# Nanobody substitutions against a Malassezia Roadblock/LAMTOR2 protein

The target was a Roadblock/LAMTOR2 domain-containing protein from the yeast Malassezia, possibly a single domain of it.

Target sequence: MASAVPRPGEAPDEAVQILAHLTQHRQVRGCVTLTTDGRVLWSGGAAFVAGEGEATDALERVVQFVRDMLDVVTRHVDEVEADDELSLLRVRTKKYELLVTPSQKYVLVVMQEPGSG

The site combined a helical face running from Q64 to R75 with nearby loop and strand residues, including T36, D37, D78, E85 and P102 to Q104. The binder was a 125-residue nanobody, numbered sequentially rather than by an antibody scheme, that approached through its CDR2 and CDR3 loops.

Starting sequence: QVQLQESGGGLVQPGGSLRLSCAASGFTISGYDMGWFRQAPGKEREFVAASYSRNGYTNYADSVKGRFTISTDNAKNTVYLQMNSLNSGDTAVYYCAARVPRLGLKIRPDNVDYWGQGTQVTVSS

In silico complex, binder last:
Amino acid sequence: MASAVPRPGEAPDEAVQILAHLTQHRQVRGCVTLTTDGRVLWSGGAAFVAGEGEATDALERVVQFVRDMLDVVTRHVDEVEADDELSLLRVRTKKYELLVTPSQKYVLVVMQEPGSG
Amino acid sequence: QVQLQESGGGLVQPGGSLRLSCAASGFTISGYDMGWFRQAPGKEREFVAASYSRNGYTNYADSVKGRFTISTDNAKNTVYLQMNSLNSGDTAVYYCAARVPRLGLKIRPDNVDYWGQGTQVTVSS
């Protein structure tokens, strides 16, 4: 078996590769993979591509919003029904929709057109 | 080598107090989510309290809220569980738990990375 050395700019994890494919869909503006402690591992898609520096600022604003939402939701989700846990956080605004999936390995974030599903 | 060693358990009267300690070695607790679980005979291990490293948030099982307090001392690399107003339902083996942070997920037995060996707490008249 050949040694797998990741190429520059390409993530070897299967989940990140699935997210990279998702950025090719016309309804998806961008995707972010965060480490479990909330640091950016990978980002892609038009919403997060640097153009005059604003796309970089957009990435950080989305990531900070996701971190803050997860902190708040995690604190309170089991106050509605005991022993519950967040599986999907969906935020739909007039301009965009975020789908946030925490998991054991990553936090997966999809930014898409509002009402795409 | 990672180790968690609990201490401070024992026999106590109803209404009494105990403080459990969990000394960690092989890692620094400030970078980890820390928790306490307990297991009574014939029951599954259940959540008691957690301290989340990212934001200092603490969380408690409903059955202990207001009576138990989790705290940390980073200089001693130790996490504590102060248990007040103890009752017979608190009788169990108490386990210290540690995990790497997992944003959006509460600490559960299936996402704990390290367990201590446990310390017995017995509440009886």
């Amino acid at each position: 078996m050949a040694s797998a050395v990741p190429r520059p700019g390409e993530a070897p994890d299967e989940a990140v590769q699935i997210l990279a494919h998702l950025t090719q869909h016309r309804q998806v503006r961008g995707c972010v993979t965060l480490t479990t402690d909330g640091r950016v591992l990978w980002s892609g898609g038009a919403a997060f591509v640097a153009g005059e520096g604003e796309a970089t600022d957009a990435l950080e604003r989305v990531v900070q919003f996701v971190r803050d939402m997860l902190d708040v939701v995690t604190r309170h989700v089991d106050e509605v029904e005991a022993d519950d846990e967040l599986s999907l956080l969906r935020v739909r605004t007039k301009k965009y929709e975020l789908l946030v999936t925490p998991s054991q390995k990553y936090v997966l974030v999809v930014m898409q057109e509002p009402g795409s599903g | 080598q990672v180790q968690l060693q609990e201490s401070g358990g024992g026999l106590v009267q109803p209404g009494g107090s105990l403080r459990l300690s969990c000394a960690a070695s092989g890692f620094t607790i400030s970078g980890y989510d820390m928790g306490w679980f307990r297991q009574a005979p014939g029951k599954e291990r259940e959540f008691v309290a957690a301290s989340y490293s990212r934001n200092g948030y603490t969380n408690y099982a409903d059955s202990v809220k207001g009576r138990f307090t989790i705290s940390t001392d980073n200089a001693k690399n130790t996490v504590y569980l102060q248990m007040n107003s103890l009752n017979s339902g608190d009788t169990a083996v108490y386990y210290c738990a540690a995990r790497v942070p997992r944003l959006g997920l509460k600490i559960r037995p299936d996402n704990v990375d390290y367990w201590g060996q446990g310390t017995q707490v017995t509440v009886s008249s």

All structures and changes in binding described here were computed, and none was measured. Each mutant was made from and compared with the template, the best design up to that point.

## G104H

The binder's G104, in CDR3, hydrogen-bonded through its backbone to target T74. Histidine there was predicted to be damaging. The mutant could not be placed reliably on the target, perhaps because the ring needed room that glycine did not.

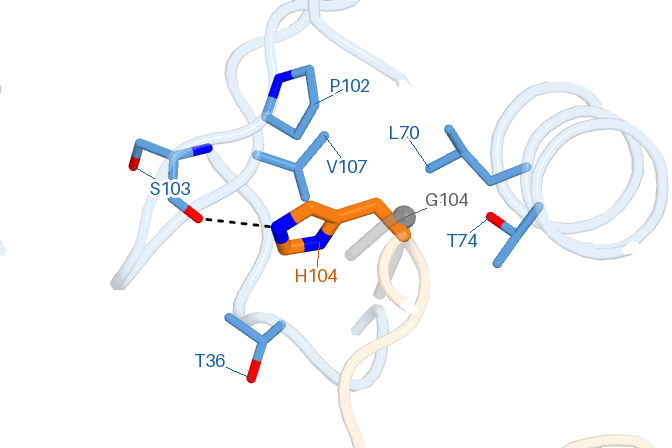
G104H beside target T36, L70, T74 and P102, with the old side chain in gray, the new one in orange and target residues in blue. These views use one predicted model apiece and draw its polar contacts as dashes; the discussion ignores those that don't recur across predictions.

## R102G and N111Y

In CDR3, R102 lay against target T36 and Q104 and hydrogen-bonded to the latter, which the binder's N111 only grazed. The pair of substitutions was predicted to be damaging. No trustworthy arrangement emerged; losing the arginine's contacts was one possible cause, though the tyrosine could also have contributed.

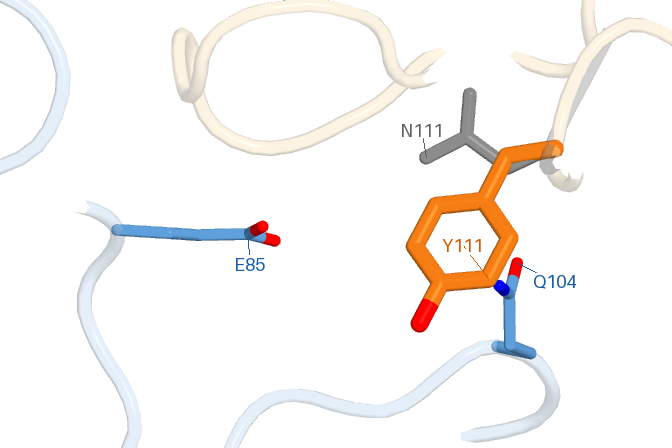
N111Y near target E85 and Q104, with the mutant laid onto the template's pose.

## R102L and L103N

This mutant changed R102 together with its neighbor L103, which rested on target R67 and L70 and shared a backbone hydrogen bond with T36. The prediction was severely damaging, and the binding geometry was uncertain. Exchanging polar and nonpolar character at adjacent positions may have mismatched either with its surroundings.

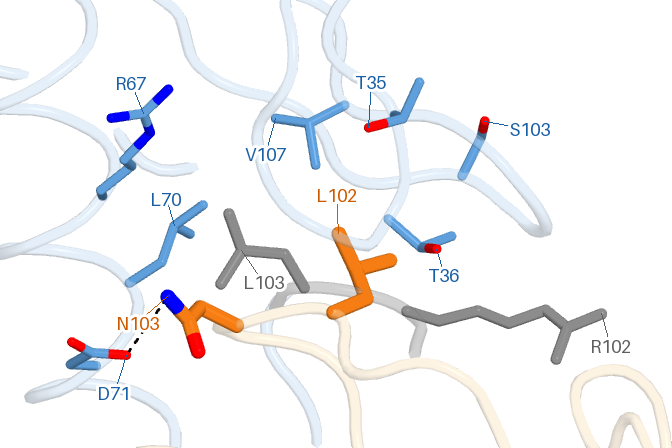
R102L and L103N among target T36, R67, L70 and S103.

## N55E and Y57D

In CDR2, N55 hydrogen-bonded to target D71, while Y57 lay against R75 and hydrogen-bonded to its backbone. Making both acidic was predicted to be damaging. The model gave no dependable complex, but repulsion from D71 and loss of the aromatic ring were plausible causes.

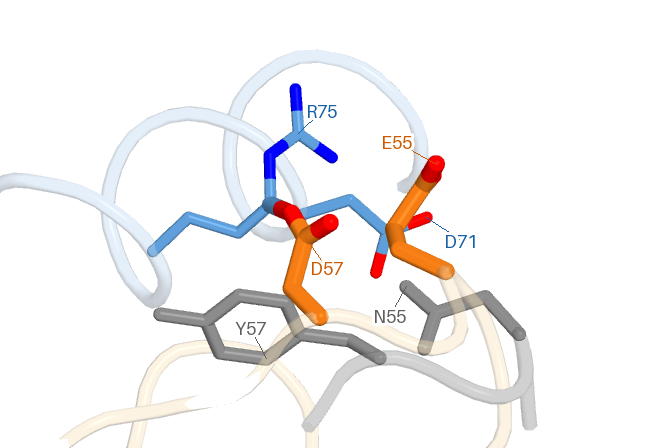
N55E and Y57D beside target D71 and R75.

## G104A

Alanine added just a methyl group to G104, the binder's backbone link to target T74. Even this was predicted to be damaging, and the mutant's placement was unclear. The loop may have needed either a very close approach or a backbone shape that glycine adopts most easily.

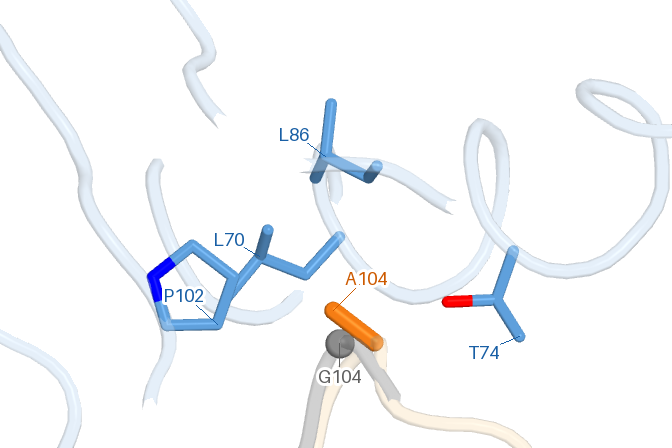
G104A near target L70, T74, L86 and P102.

## N55S

Serine shortened the binder's N55, which had hydrogen-bonded to target D71. The substitution was predicted to be advantageous, and the mutant became the template. S55 rested against D71 without that bond, so the contacts did not readily explain the gain; a smaller residue may simply have fitted better.

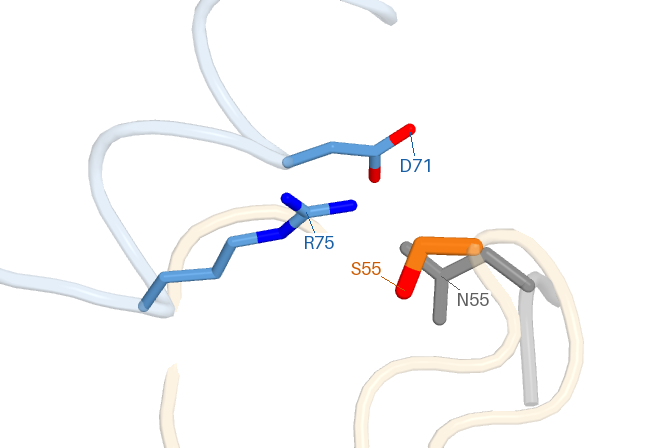
N55S beside target D71 and R75.

## R54Y and R102K

In this template, CDR2's R54 formed salt bridges with target D68 and D71 but sat close to the positively charged R67. The binder's R102 touched T36 and hydrogen-bonded to the backbone of target Q104. Predicted to be advantageous, both substitutions were carried forward.

Y54 lay across R67, D68 and D71 and hydrogen-bonded to Q64 and D68. K102 rested on T36 and Q104, and S55 now hydrogen-bonded to D71 and R75. Relief of repulsion from R67 may have helped, although neither substitution was tested alone.

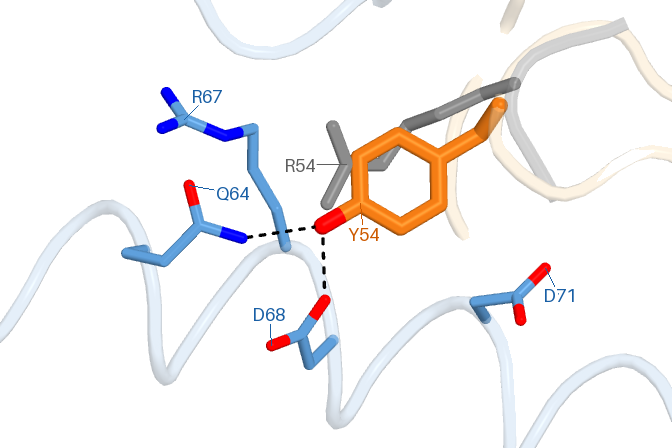
R54Y against target Q64, R67, D68 and D71.

## G104L

Leucine put a branched, hydrophobic side chain on the binder's G104, whose backbone bonded to target T74. It was predicted to be strongly damaging. No convincing complex was obtained, consistent with a position that accommodated side chains poorly.

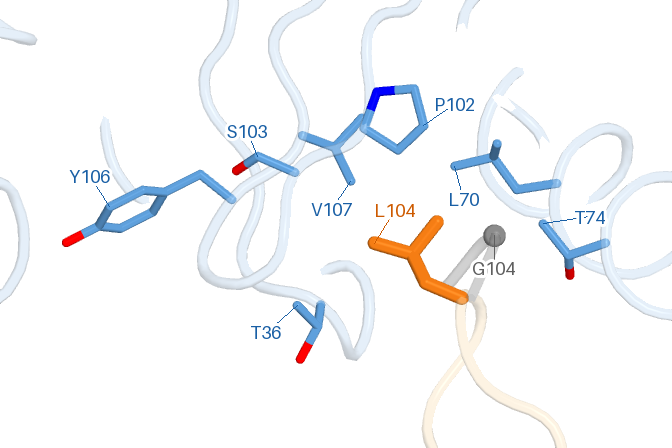
G104L among target T36, L70, T74, P102 and V107.

## L103N

The binder's L103, changed alone this time, had nestled against target D37, R67 and L70, with its backbone bonded to that of T36. Asparagine was predicted to be highly damaging. It kept the backbone bond and the L70 contact, and added a hydrogen bond to R67. That bond probably could not repay the loss of leucine's nonpolar packing.

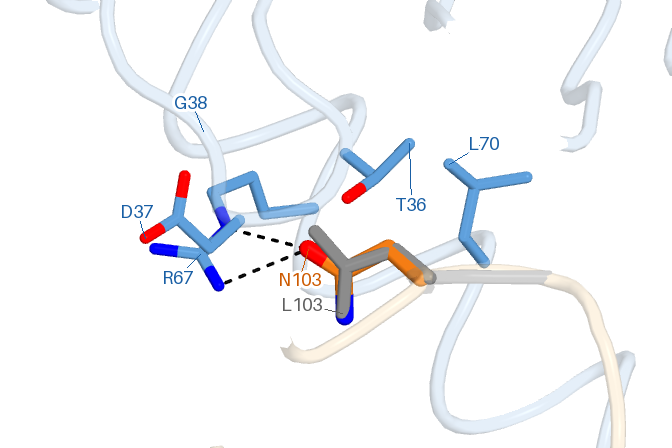
L103N beside target T36, D37, R67 and L70.

## Y54N

The binder's Y54 spanned target R67, D68 and D71 and hydrogen-bonded to Q64 and D68. Shortening it to asparagine was predicted to be damaging. N54 only brushed D71, suggesting that polarity was of little use without the tyrosine's reach and broad ring.

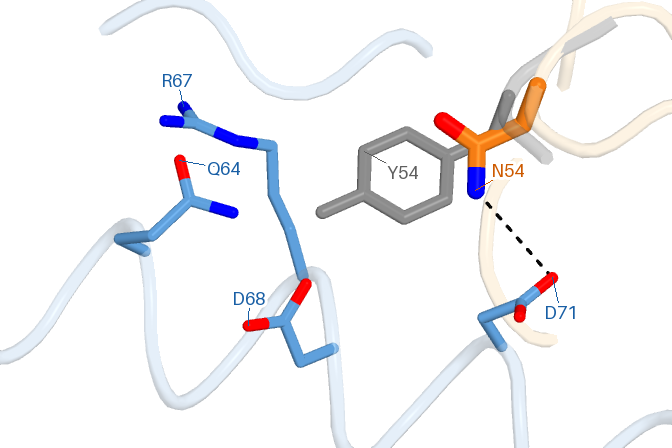
Y54N near target Q64, R67, D68 and D71.

## V100Q and G104I

CDR3's V100 made only glancing contact with target T36, while G104 supplied the backbone bond to T74. A strongly damaging effect was predicted for the combination, which had no well-defined position on the target. Isoleucine was the likelier cause, given the earlier substitutions of this glycine, but glutamine's share was unknown.

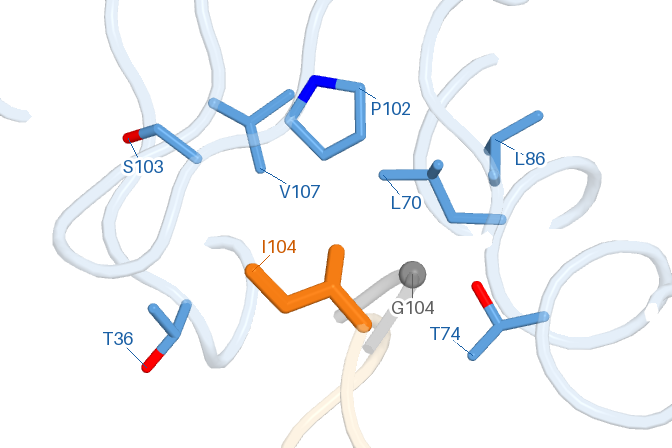
G104I among target T36, L70, T74, L86 and P102.

## Y54R and S55E

This mutant restored arginine in place of Y54, which covered the target helix from Q64 to D71, and replaced S55, which hydrogen-bonded to D71 and R75. Together they were predicted to be severely damaging.

R54 formed a salt bridge with D71 but again sat near R67, while E55 placed its negative charge beside D71. Either like-charge pairing could have been costly. In CDR3, P101 also lost its hold on target T36 and D37.

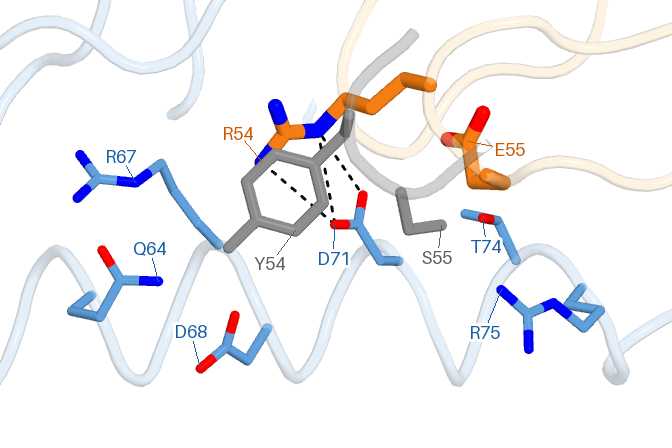
Y54R and S55E facing target Q64, R67, D68, D71 and R75.

## G104Y

Tyrosine brought a large ring to the binder's G104, until then a backbone contact with target T74. The change was predicted to be highly damaging. Y104 touched target T36, L70, T74, P102, S103 and V107, and hydrogen-bonded to the backbones of S103 and Y106. However, the binder's P101 lost its contacts with T36 and D37, suggesting that making room for the ring disturbed the rest of the loop.

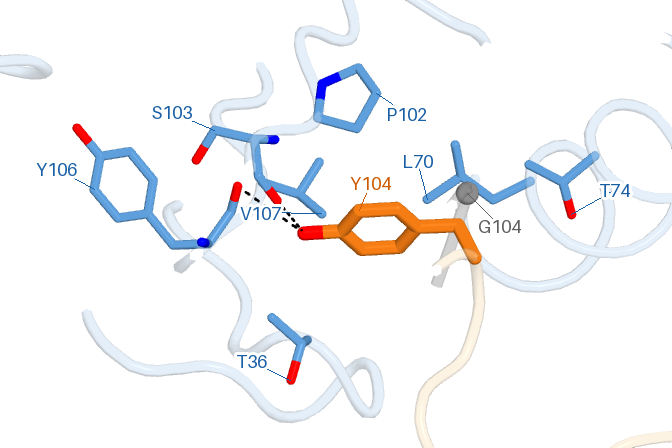
G104Y among target T36, L70, T74, P102, S103 and Y106.

## S55Y

The binder's S55, hydrogen-bonded to target D71 and R75, was enlarged to tyrosine. This was predicted to be very damaging. Y55 lay on D71 and bonded to the backbone of R67, but neighboring Y54 lost its hydrogen bonds to Q64 and D68 and its contact with D71. The adjacent rings probably competed for the same stretch of helix.

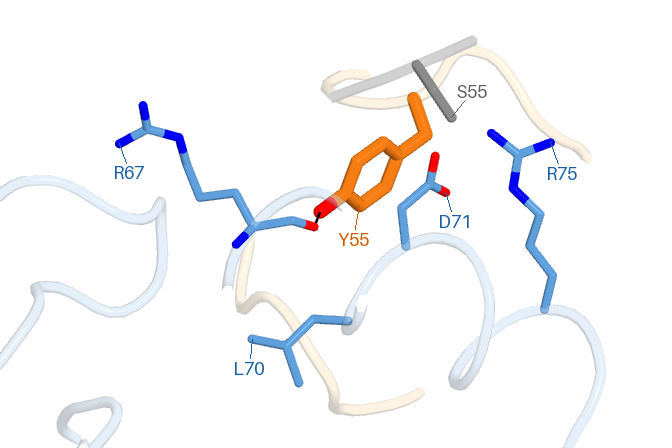
S55Y beside target R67, L70, D71 and R75.

## K102H and G104S

The binder's K102 rested on target T36 and Q104, and its G104 bonded to T74. Changing both was predicted to be strongly damaging and left the pose unresolved. Serine may have shared alanine's difficulty, although the histidine's effect could not be separated.

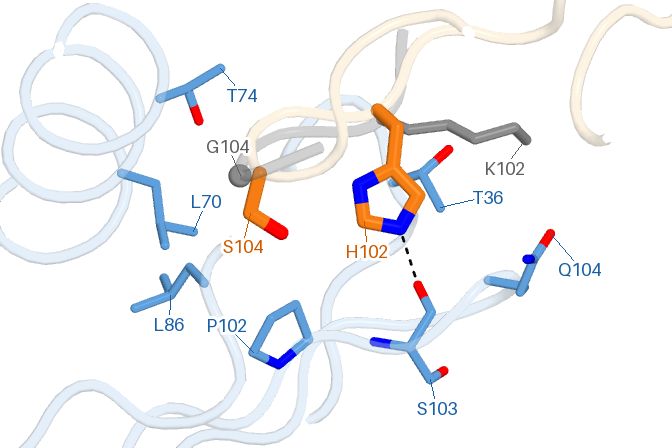
K102H and G104S near target T36, T74, P102 and Q104.

## Y57F and P101I

CDR2's Y57 lay on target R75 and hydrogen-bonded to its backbone. CDR3's P101 touched D37 and made backbone hydrogen bonds to T36 and D37. The pair was predicted to be advantageous and was kept.

F57, lacking the hydroxyl, gave up the hydrogen bond but packed against D71, T74 and R75. I101 retained the bond to T36 and the packing on D37, though not the backbone bond to D37. Broader packing by the ring may have helped, but the gain could not be assigned to either substitution.

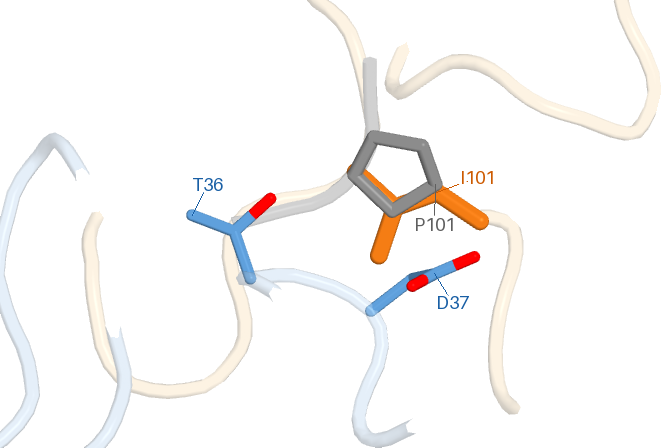
P101I beside target T36 and D37.

## The resulting design

The best design carried R54Y, N55S, Y57F, P101I and R102K. It was predicted to bind far better than the starting nanobody, with a confidently modelled interface.

Final sequence: QVQLQESGGGLVQPGGSLRLSCAASGFTISGYDMGWFRQAPGKEREFVAASYSYSGFTNYADSVKGRFTISTDNAKNTVYLQMNSLNSGDTAVYYCAARVIKLGLKIRPDNVDYWGQGTQVTVSS

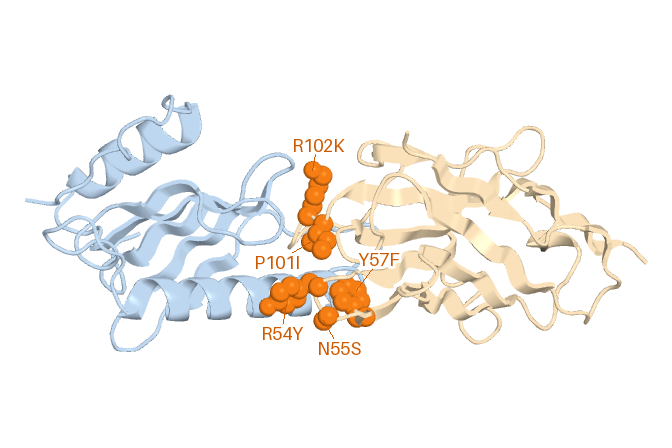
The whole final complex, with the target in pale blue, the binder in pale orange and side chains that differ from the start as orange spheres.

## What this target wants from a binder

Along the target's helix, the predictions favored aromatic residues flanking a small one in CDR2. Y54 reached Q64 and D68 while covering R67, a compact S55 bonded to D71, and F57 lay over T74 and R75. Shortening Y54 or enlarging S55 was unfavorable, as were the combinations that put an acid beside D71.

In CDR3, they favored a hydrophobic L103 against target R67 and L70, and glycine at position 104 with its backbone bonded to T74. The backbones of I101 and L103 held target T36, while K102 reached target Q104; isoleucine and lysine were supported only as members of pairs. The binder's L105 packed on target E85 and P102 to Q104, and its K106 and R108 formed salt bridges with D78 and E85, although these positions were never varied.

Above all, the predictions argued against adding a side chain at binder position 104, trading L103 for a polar residue such as asparagine, or gaining contacts at one position at the expense of its neighbors.